# Side-chain swaps in a minibinder against a DUF4176 domain-containing protein

The surface this binder covers on its target, a DUF4176 domain-containing protein from Eubacteriales, has two parts. One is a long helix where tyrosines and small polar residues sit among acidic and basic side chains. Beside it is a patch of loops and strands with a phenylalanine and more charged groups. The 82-residue minibinder lays its first helix across both parts, with its second and third helices at the edges.

Target sequence: MTKEEMFKEMEKMAPVLERNGVDIVLGKRIPGSFTRGYFFNGEAGLWEVYSCGERNDYFIEKQTGSEQEAVEELYQIAKYEYESTLRYLERERQRKERMQNGQR

Starting binder sequence: GDRDRDRDRDRDRDRDIELMKSVVKRALKRLAPADRLDELYDRAIDMLRDDPDRFDQLVDLIEDNPDMEPKELMARIEAILQ

Co-folded model of the target and the binder:
């Protein structure tokens, strides 16, 4: 899968991810809560894939000499987040139905 | 082995909680003054612990109203968090 194809796929995921507060950042280091991204780390001389947790805790997911590999890693992270979000939304829909039925 | 990965069910539940927290924090980052962000988020996390059904109402408010006027949405968030 090419870098451009993966960017296009992540664009399709973005409405779902952004609705649930997860930011995918391409080519830049913009650390912030619930952000996933990649950028070129000039100090390391490597492409770096990163994630940030709820309190801006910064995690390096991967460092590589290949931008293609960095984008592939970010794409797998985004895909996991997207699929998890879809399952969450389905579980939440079912929870709301049970609450309505149980509150009668 | 199973302690490092046996928590597949716990991972799914933890993931759902992470998603709900990110919905709230993203909304507060967009809507609240920067100097109140940590306080308001901490109140939301306290609510998740103490009254999870009310926390779910907060998440629903945000998720169901992506186009609501920012001042109105923030006022409703604060009312839930009171």

Every structure and binding outcome here comes from computed models of the complex, not from measurement. Each variant is built on, and compared with, the best one so far, which I call the working design.

## Design 1: D16Y

Binder D16, in helix 1, rests against target Y88 and forms a salt bridge with target R91. The D16Y variant is predicted to lower affinity.

The models no longer place the binder reliably, so there are no new contacts to read. Tyrosine removes a charge and adds bulk, and either could matter. The starting sequence remains the working design.

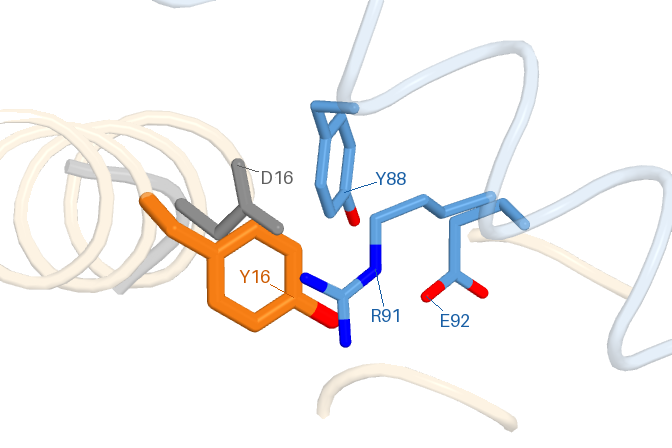
D16Y beside target Y88, R91 and E92, with the old side chain in gray, the new one in orange and target residues in blue. Throughout, dashed lines are the polar contacts of just the one model drawn; a bond that most other predictions lack is treated as absent in the text.

## Design 2: L28R

Binder L28 lies further along helix 1 and has no consistent contact with the target. With L28R, predicted affinity goes down.

No dependable binding pose emerges, and the contacts do not explain why. Possibly the leucine helps hold the binder's own helices together, a job that suits a charged arginine poorly.

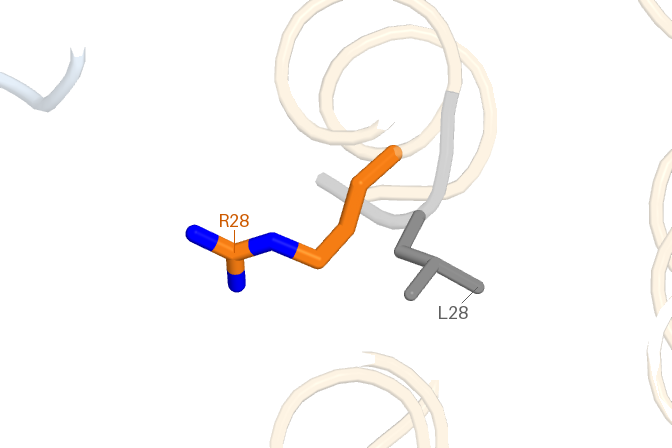
L28R laid onto the earlier design's pose, with no target residue near enough to draw.

## Design 3: Y41K

Binder Y41, in helix 2, hydrogen-bonds to target E54 and lies against both E54 and its loop neighbor R55. The Y41K variant is predicted to perform worse than the working design.

Its position on the target becomes uncertain. Lysine could in principle pair with E54, but it gives up the ring's broad surface and may put positive charge near R55.

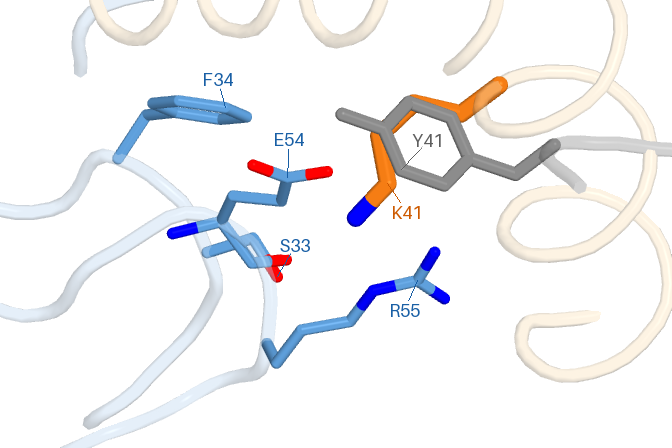
Y41K laid onto the earlier design's pose, with target S33, F34, E54 and R55.

## Design 4: D16Q

This swap puts a neutral amide in place of binder D16, the partner of target Y88 and R91. The models class D16Q as affinity-lowering.

They do not settle on a bound arrangement. Glutamine is much smaller than tyrosine, so the shared loss of the R91 salt bridge looks a likelier cause than bulk in this background.

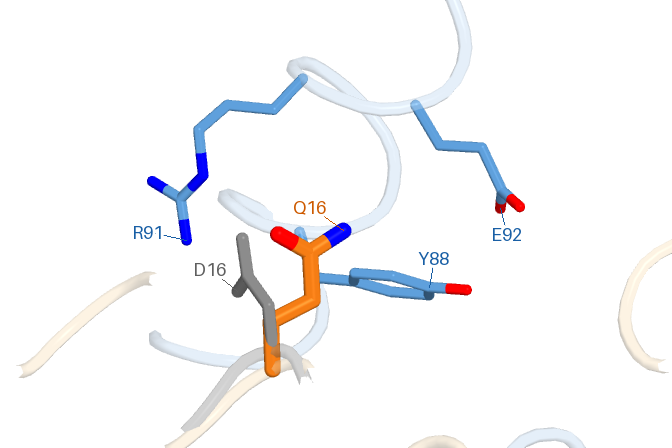
D16Q laid onto the earlier design's pose, near target Y88, R91 and E92.

## Design 5: R15K and L19P

In helix 1, binder R15 pairs with target E81, touches S84 and sits near the like-charged R36. Binder L19 nestles against target T85 and Y88. With both swaps, computed affinity drops.

There is no trustworthy pose to inspect. Proline is the natural suspect because it disrupts a helix's backbone hydrogen bonds, but neither swap is tested alone.

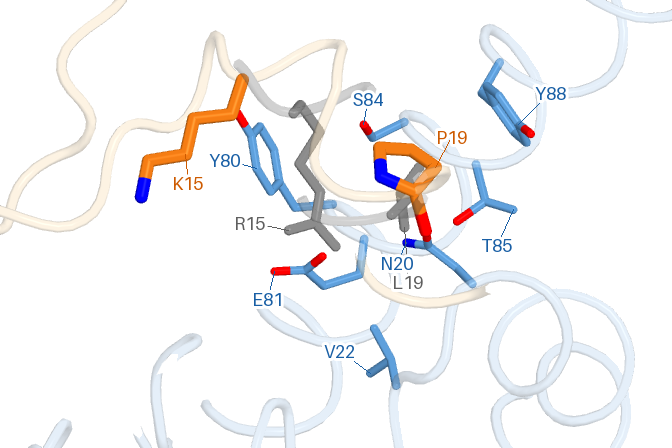
R15K and L19P with target N20, V22, Y80, E81, S84, T85 and Y88.

## Design 6: D16A

Alanine trims binder D16, which touches target Y88 and pairs with target R91, to a methyl group. In the predictions, D16A binds less well than the working design.

The binder again lacks a well-defined placement. Large, medium and small replacements all fare worse, suggesting that the starting interface depends on this salt bridge.

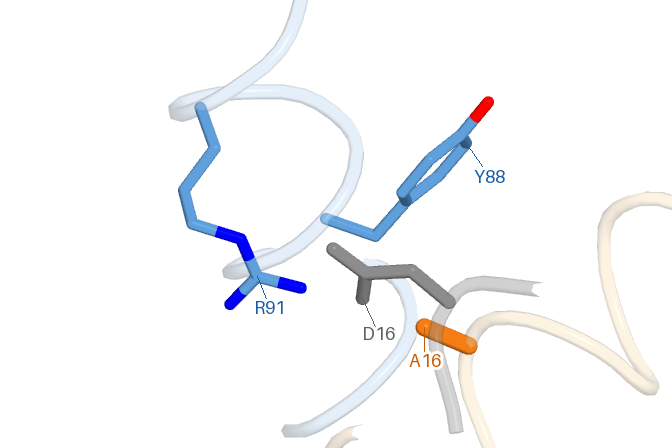
D16A next to target Y88 and R91.

## Design 7: E63K

Binder E63, in helix 3, holds its negative charge close to another on target E92. E63K is predicted to enhance affinity greatly, and it becomes the working design.

K63 forms a salt bridge with target E92, a hydrogen bond to target N20 and a backbone hydrogen bond with target R19. Elsewhere, binder D12 picks up a salt bridge to target R91. Turning a repulsion into an attraction probably helps the whole binder settle.

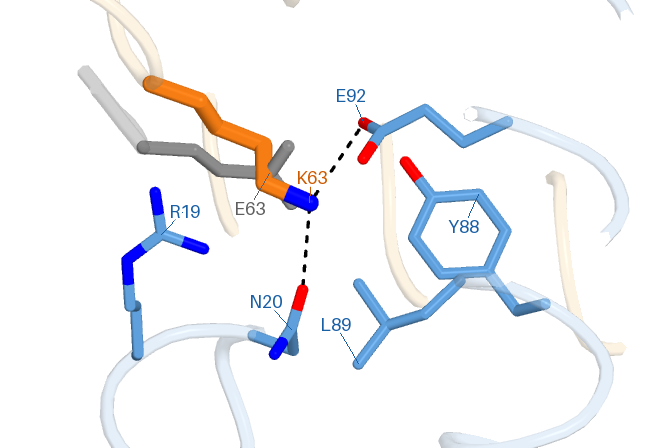
E63K among target R19, N20, Y88, L89 and E92.

## Design 8: M20K and K21L

In helix 1, binder M20 leans on target Y88, while binder K21 lies along target E54 and pairs with its charge. Predicted affinity stays about level, and neither swap is kept.

K20 still touches Y88 and gains a salt bridge to target E92, but binder K63 loses its own bridge to that residue. L21 touches E54 without pairing with it. The contacts seem mostly to be redistributed, though a gain from one swap could mask a loss from the other.

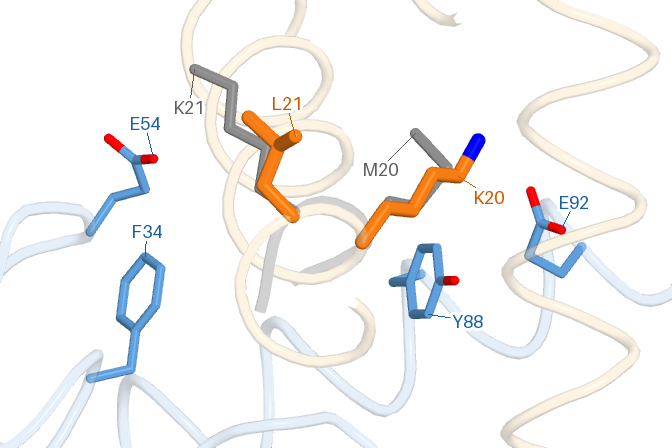
M20K and K21L with target F34, E54, Y88 and E92.

## Design 9: R15F and D56Q

Binder R15 now contacts target E81, S84 and T85, with a salt bridge to E81. Binder D56, in helix 3, pairs with target R95. The variant is predicted to outperform the working design, and both swaps carry forward.

F15 covers the same stretch of target helix without polar bonds, and Q56 still touches R95. Both salt bridges go, as does one between binder D60 and target K96. The ring may compensate because it is easier to bury than a charge, but the credit cannot be split between the swaps.

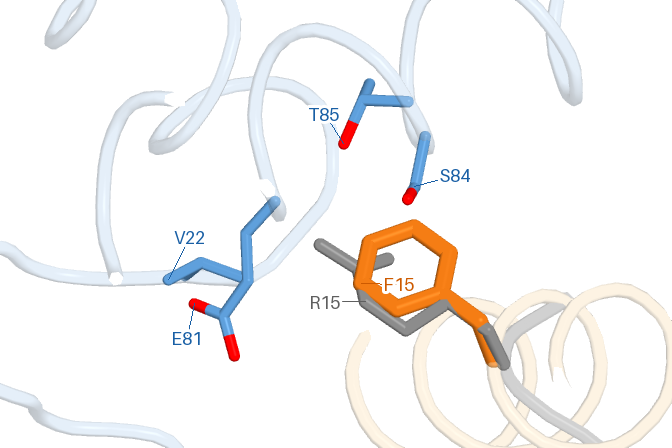
R15F against target V22, E81, S84 and T85.

## Design 10: F15Y

This swap adds a hydroxyl to binder F15, whose ring lies over target E81, S84 and T85. F15Y is modelled as affinity-preserving, so phenylalanine stays.

Y15 keeps that packing and hydrogen-bonds to target T85 and the backbone of E81. Those bonds may only repay the cost of taking the hydroxyl out of water.

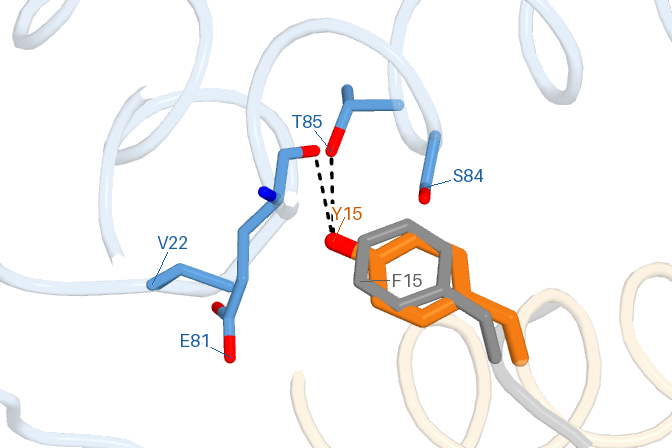
F15Y against target V22, E81, S84 and T85.

## Design 11: D16A

Binder D16 still touches target Y88 and pairs with target R91, now in a binder carrying E63K, R15F and D56Q. With D16A, predicted affinity goes up, and the swap joins the working design.

A16 keeps the Y88 contact and gives up the salt bridge, while binder D12 gains hydrogen bonds to target Y80 and S84. The same swap hurt in design 6. A plausible reading is that an interface better anchored elsewhere can spare the bridge, and that a small, helix-favoring residue lets D12 settle closer.

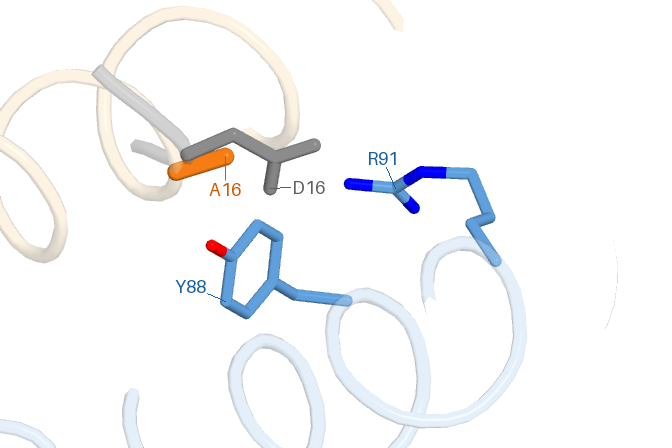
D16A alongside target Y88 and R91.

## Design 12: E18F

Binder E18, in helix 1, touches target F34 and sits near the like-charged target E54. The E18F variant is predicted to perform on par with the working design and is not kept.

F18 reaches target V22, F34, R36 and G53, and the charge conflict disappears, while binder D12 loses its backbone hydrogen bond to target Y80. The contacts do not clearly explain why the extra packing brings no benefit.

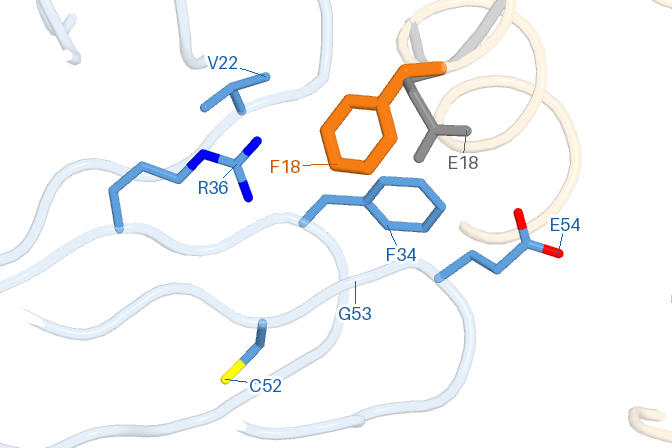
E18F with target V22, F34, R36, C52, G53 and E54.

## Design 13: F15Y and L19A

Binder F15 now sits against target V22, E81 and S84. One helical turn away, binder L19 contacts target T85 and Y88. The pair of swaps is predicted to lower affinity sharply.

The models cannot place this binder with confidence. Since F15Y was tolerated in design 10, losing the leucine's hydrophobic bulk is a likely contributor, although the background has changed and L19A is not isolated.

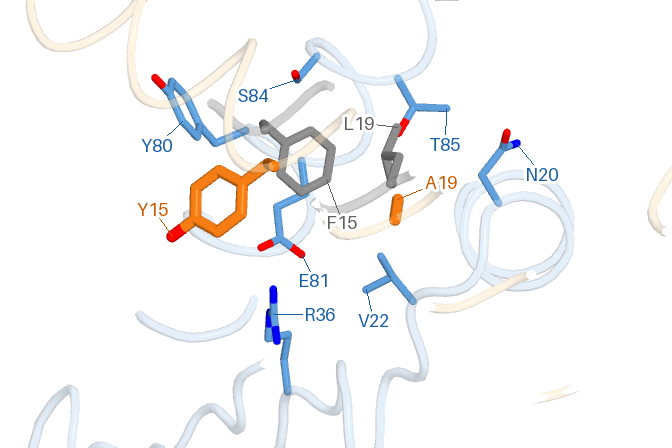
F15Y and L19A with target N20, V22, R36, Y80, E81, S84 and T85.

## Design 14: F15Y

Here the only swap is at binder F15, the ring touching target V22, E81 and S84. Computed affinity falls, so the working design stands.

Y15 makes the same hydrogen bonds as in design 10, but binder D12 loses those to target Y80 and S84. They arrived with D16A, which may be why tyrosine costs something only now. The drop is smaller than in design 13, pointing to an added penalty from L19A there.

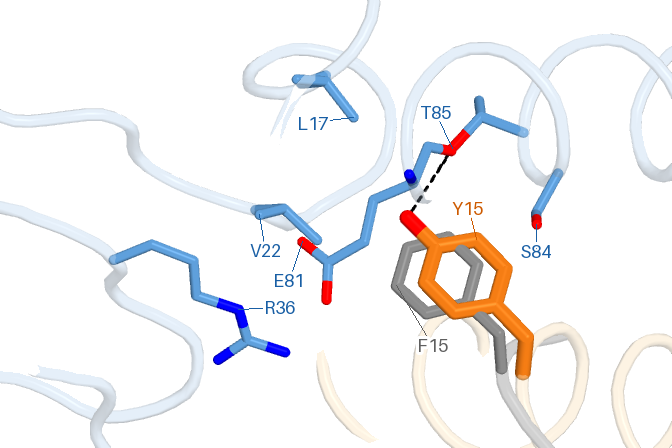
F15Y among target L17, V22, R36, E81, S84 and T85.

## Design 15: R26Y and Q56E

Binder R26, in helix 1, pairs with target D23 and hydrogen-bonds to the backbone of target G21. Binder Q56 touches target R95. The variant is predicted to perform far worse than the working design.

Y26 makes no lasting contact with the target. E56 gains a salt bridge to R95 but brings negative charge near target E92. Both the lost arginine contacts and the new repulsion could contribute.

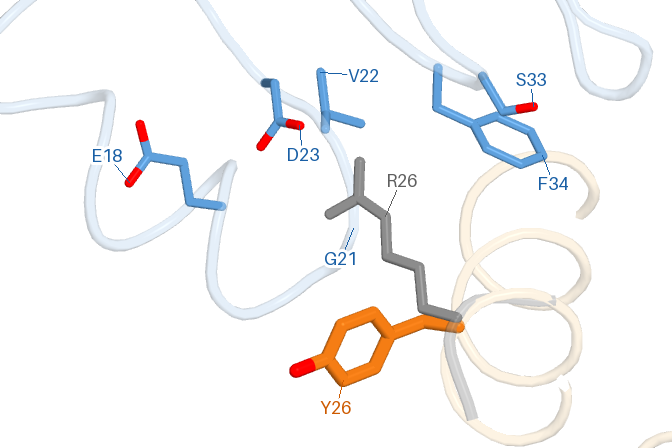
R26Y with target E18, G21, V22, D23, S33 and F34.

## Design 16: A16L and K21V

Binder A16 touches target Y88, and binder K21 lies against target F34 while pairing with target E54. Together, the swaps are modelled as strongly affinity-lowering.

L16 contacts target S84 as well as Y88, whereas V21 only touches E54, losing both F34 and the salt bridge. Valine may be too short and nonpolar for its site, or leucine too large for a close approach. This design cannot separate the two.

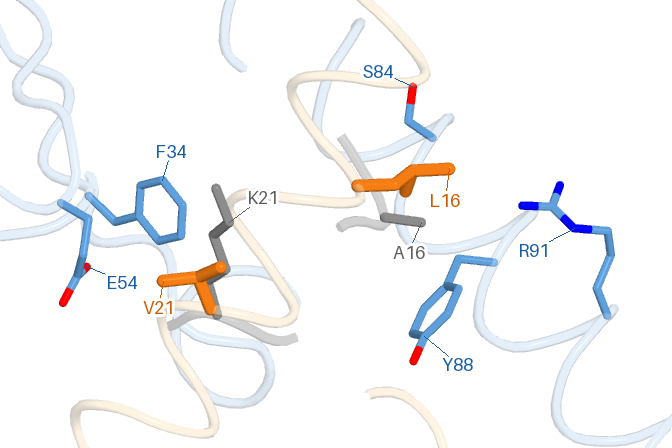
A16L and K21V with target F34, E54, S84, Y88 and R91.

## Design 17: K21F

This swap changes binder K21 alone, the residue that spans target F34 and E54 and pairs with the latter. Predicted affinity falls steeply.

F21 touches E54 but loses the salt bridge and F34. Binder Y41 also loses its hold on target E54 and R55, although binder E18 gains a salt bridge to target R36. Since leucine was tolerated alongside M20K in design 8, charge may not be the whole story: the rigid ring probably also disturbs how Y41 meets this loop.

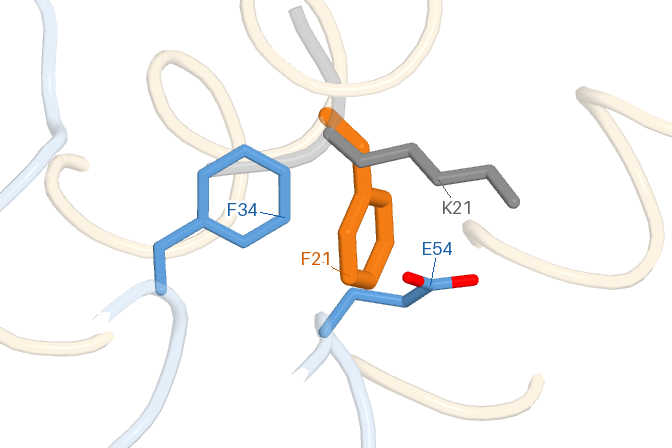
K21F beside target F34 and E54.

## What this target wants from a binder

The best of the series is design 11, which carries R15F, D16A, D56Q and E63K. Its interface is confidently modelled, and its predicted binding is far better than that of the start.

Final binder sequence: GDRDRDRDRDRDRDFAIELMKSVVKRALKRLAPADRLDELYDRAIDMLRDDPDRFQQLVDLIKDNPDMEPKELMARIEAILQ

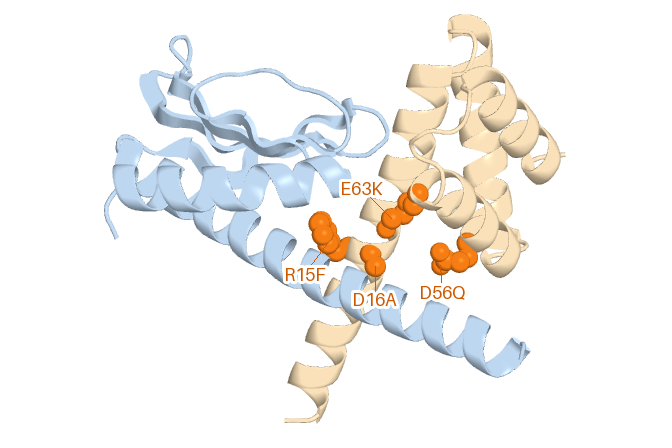
The whole final complex, with the target in pale blue, the binder in pale orange and side chains that differ from the start as orange spheres.

Along the target's long helix, the predictions favor a nonpolar face on binder helix 1: phenylalanine at 15, leucine at 19, and A16 and M20 against target Y88. Binder D12 borders that face, hydrogen-bonding to target Y80 and S84 and pairing with R87 and R91. Alanine at 16 is favored only in the improved background, and the gain with F15 is shared with Q56.

Over the loops and strands, they favor long side chains with polar ends: binder K21 and Y41 at target E54 and, less certainly, binder R26 at target D23.

In helix 3, they favor keeping negative charge away from target E92. E63K gives the largest predicted gain, yet K63 has no steady target contact in the final model, so removing the glutamate may matter more than adding a salt bridge.

The predictions argue against shrinking binder L19 or replacing it with proline, putting arginine at 28 or lysine at 41, placing phenylalanine at 21, and adding a hydroxyl to F15 once A16 is in place.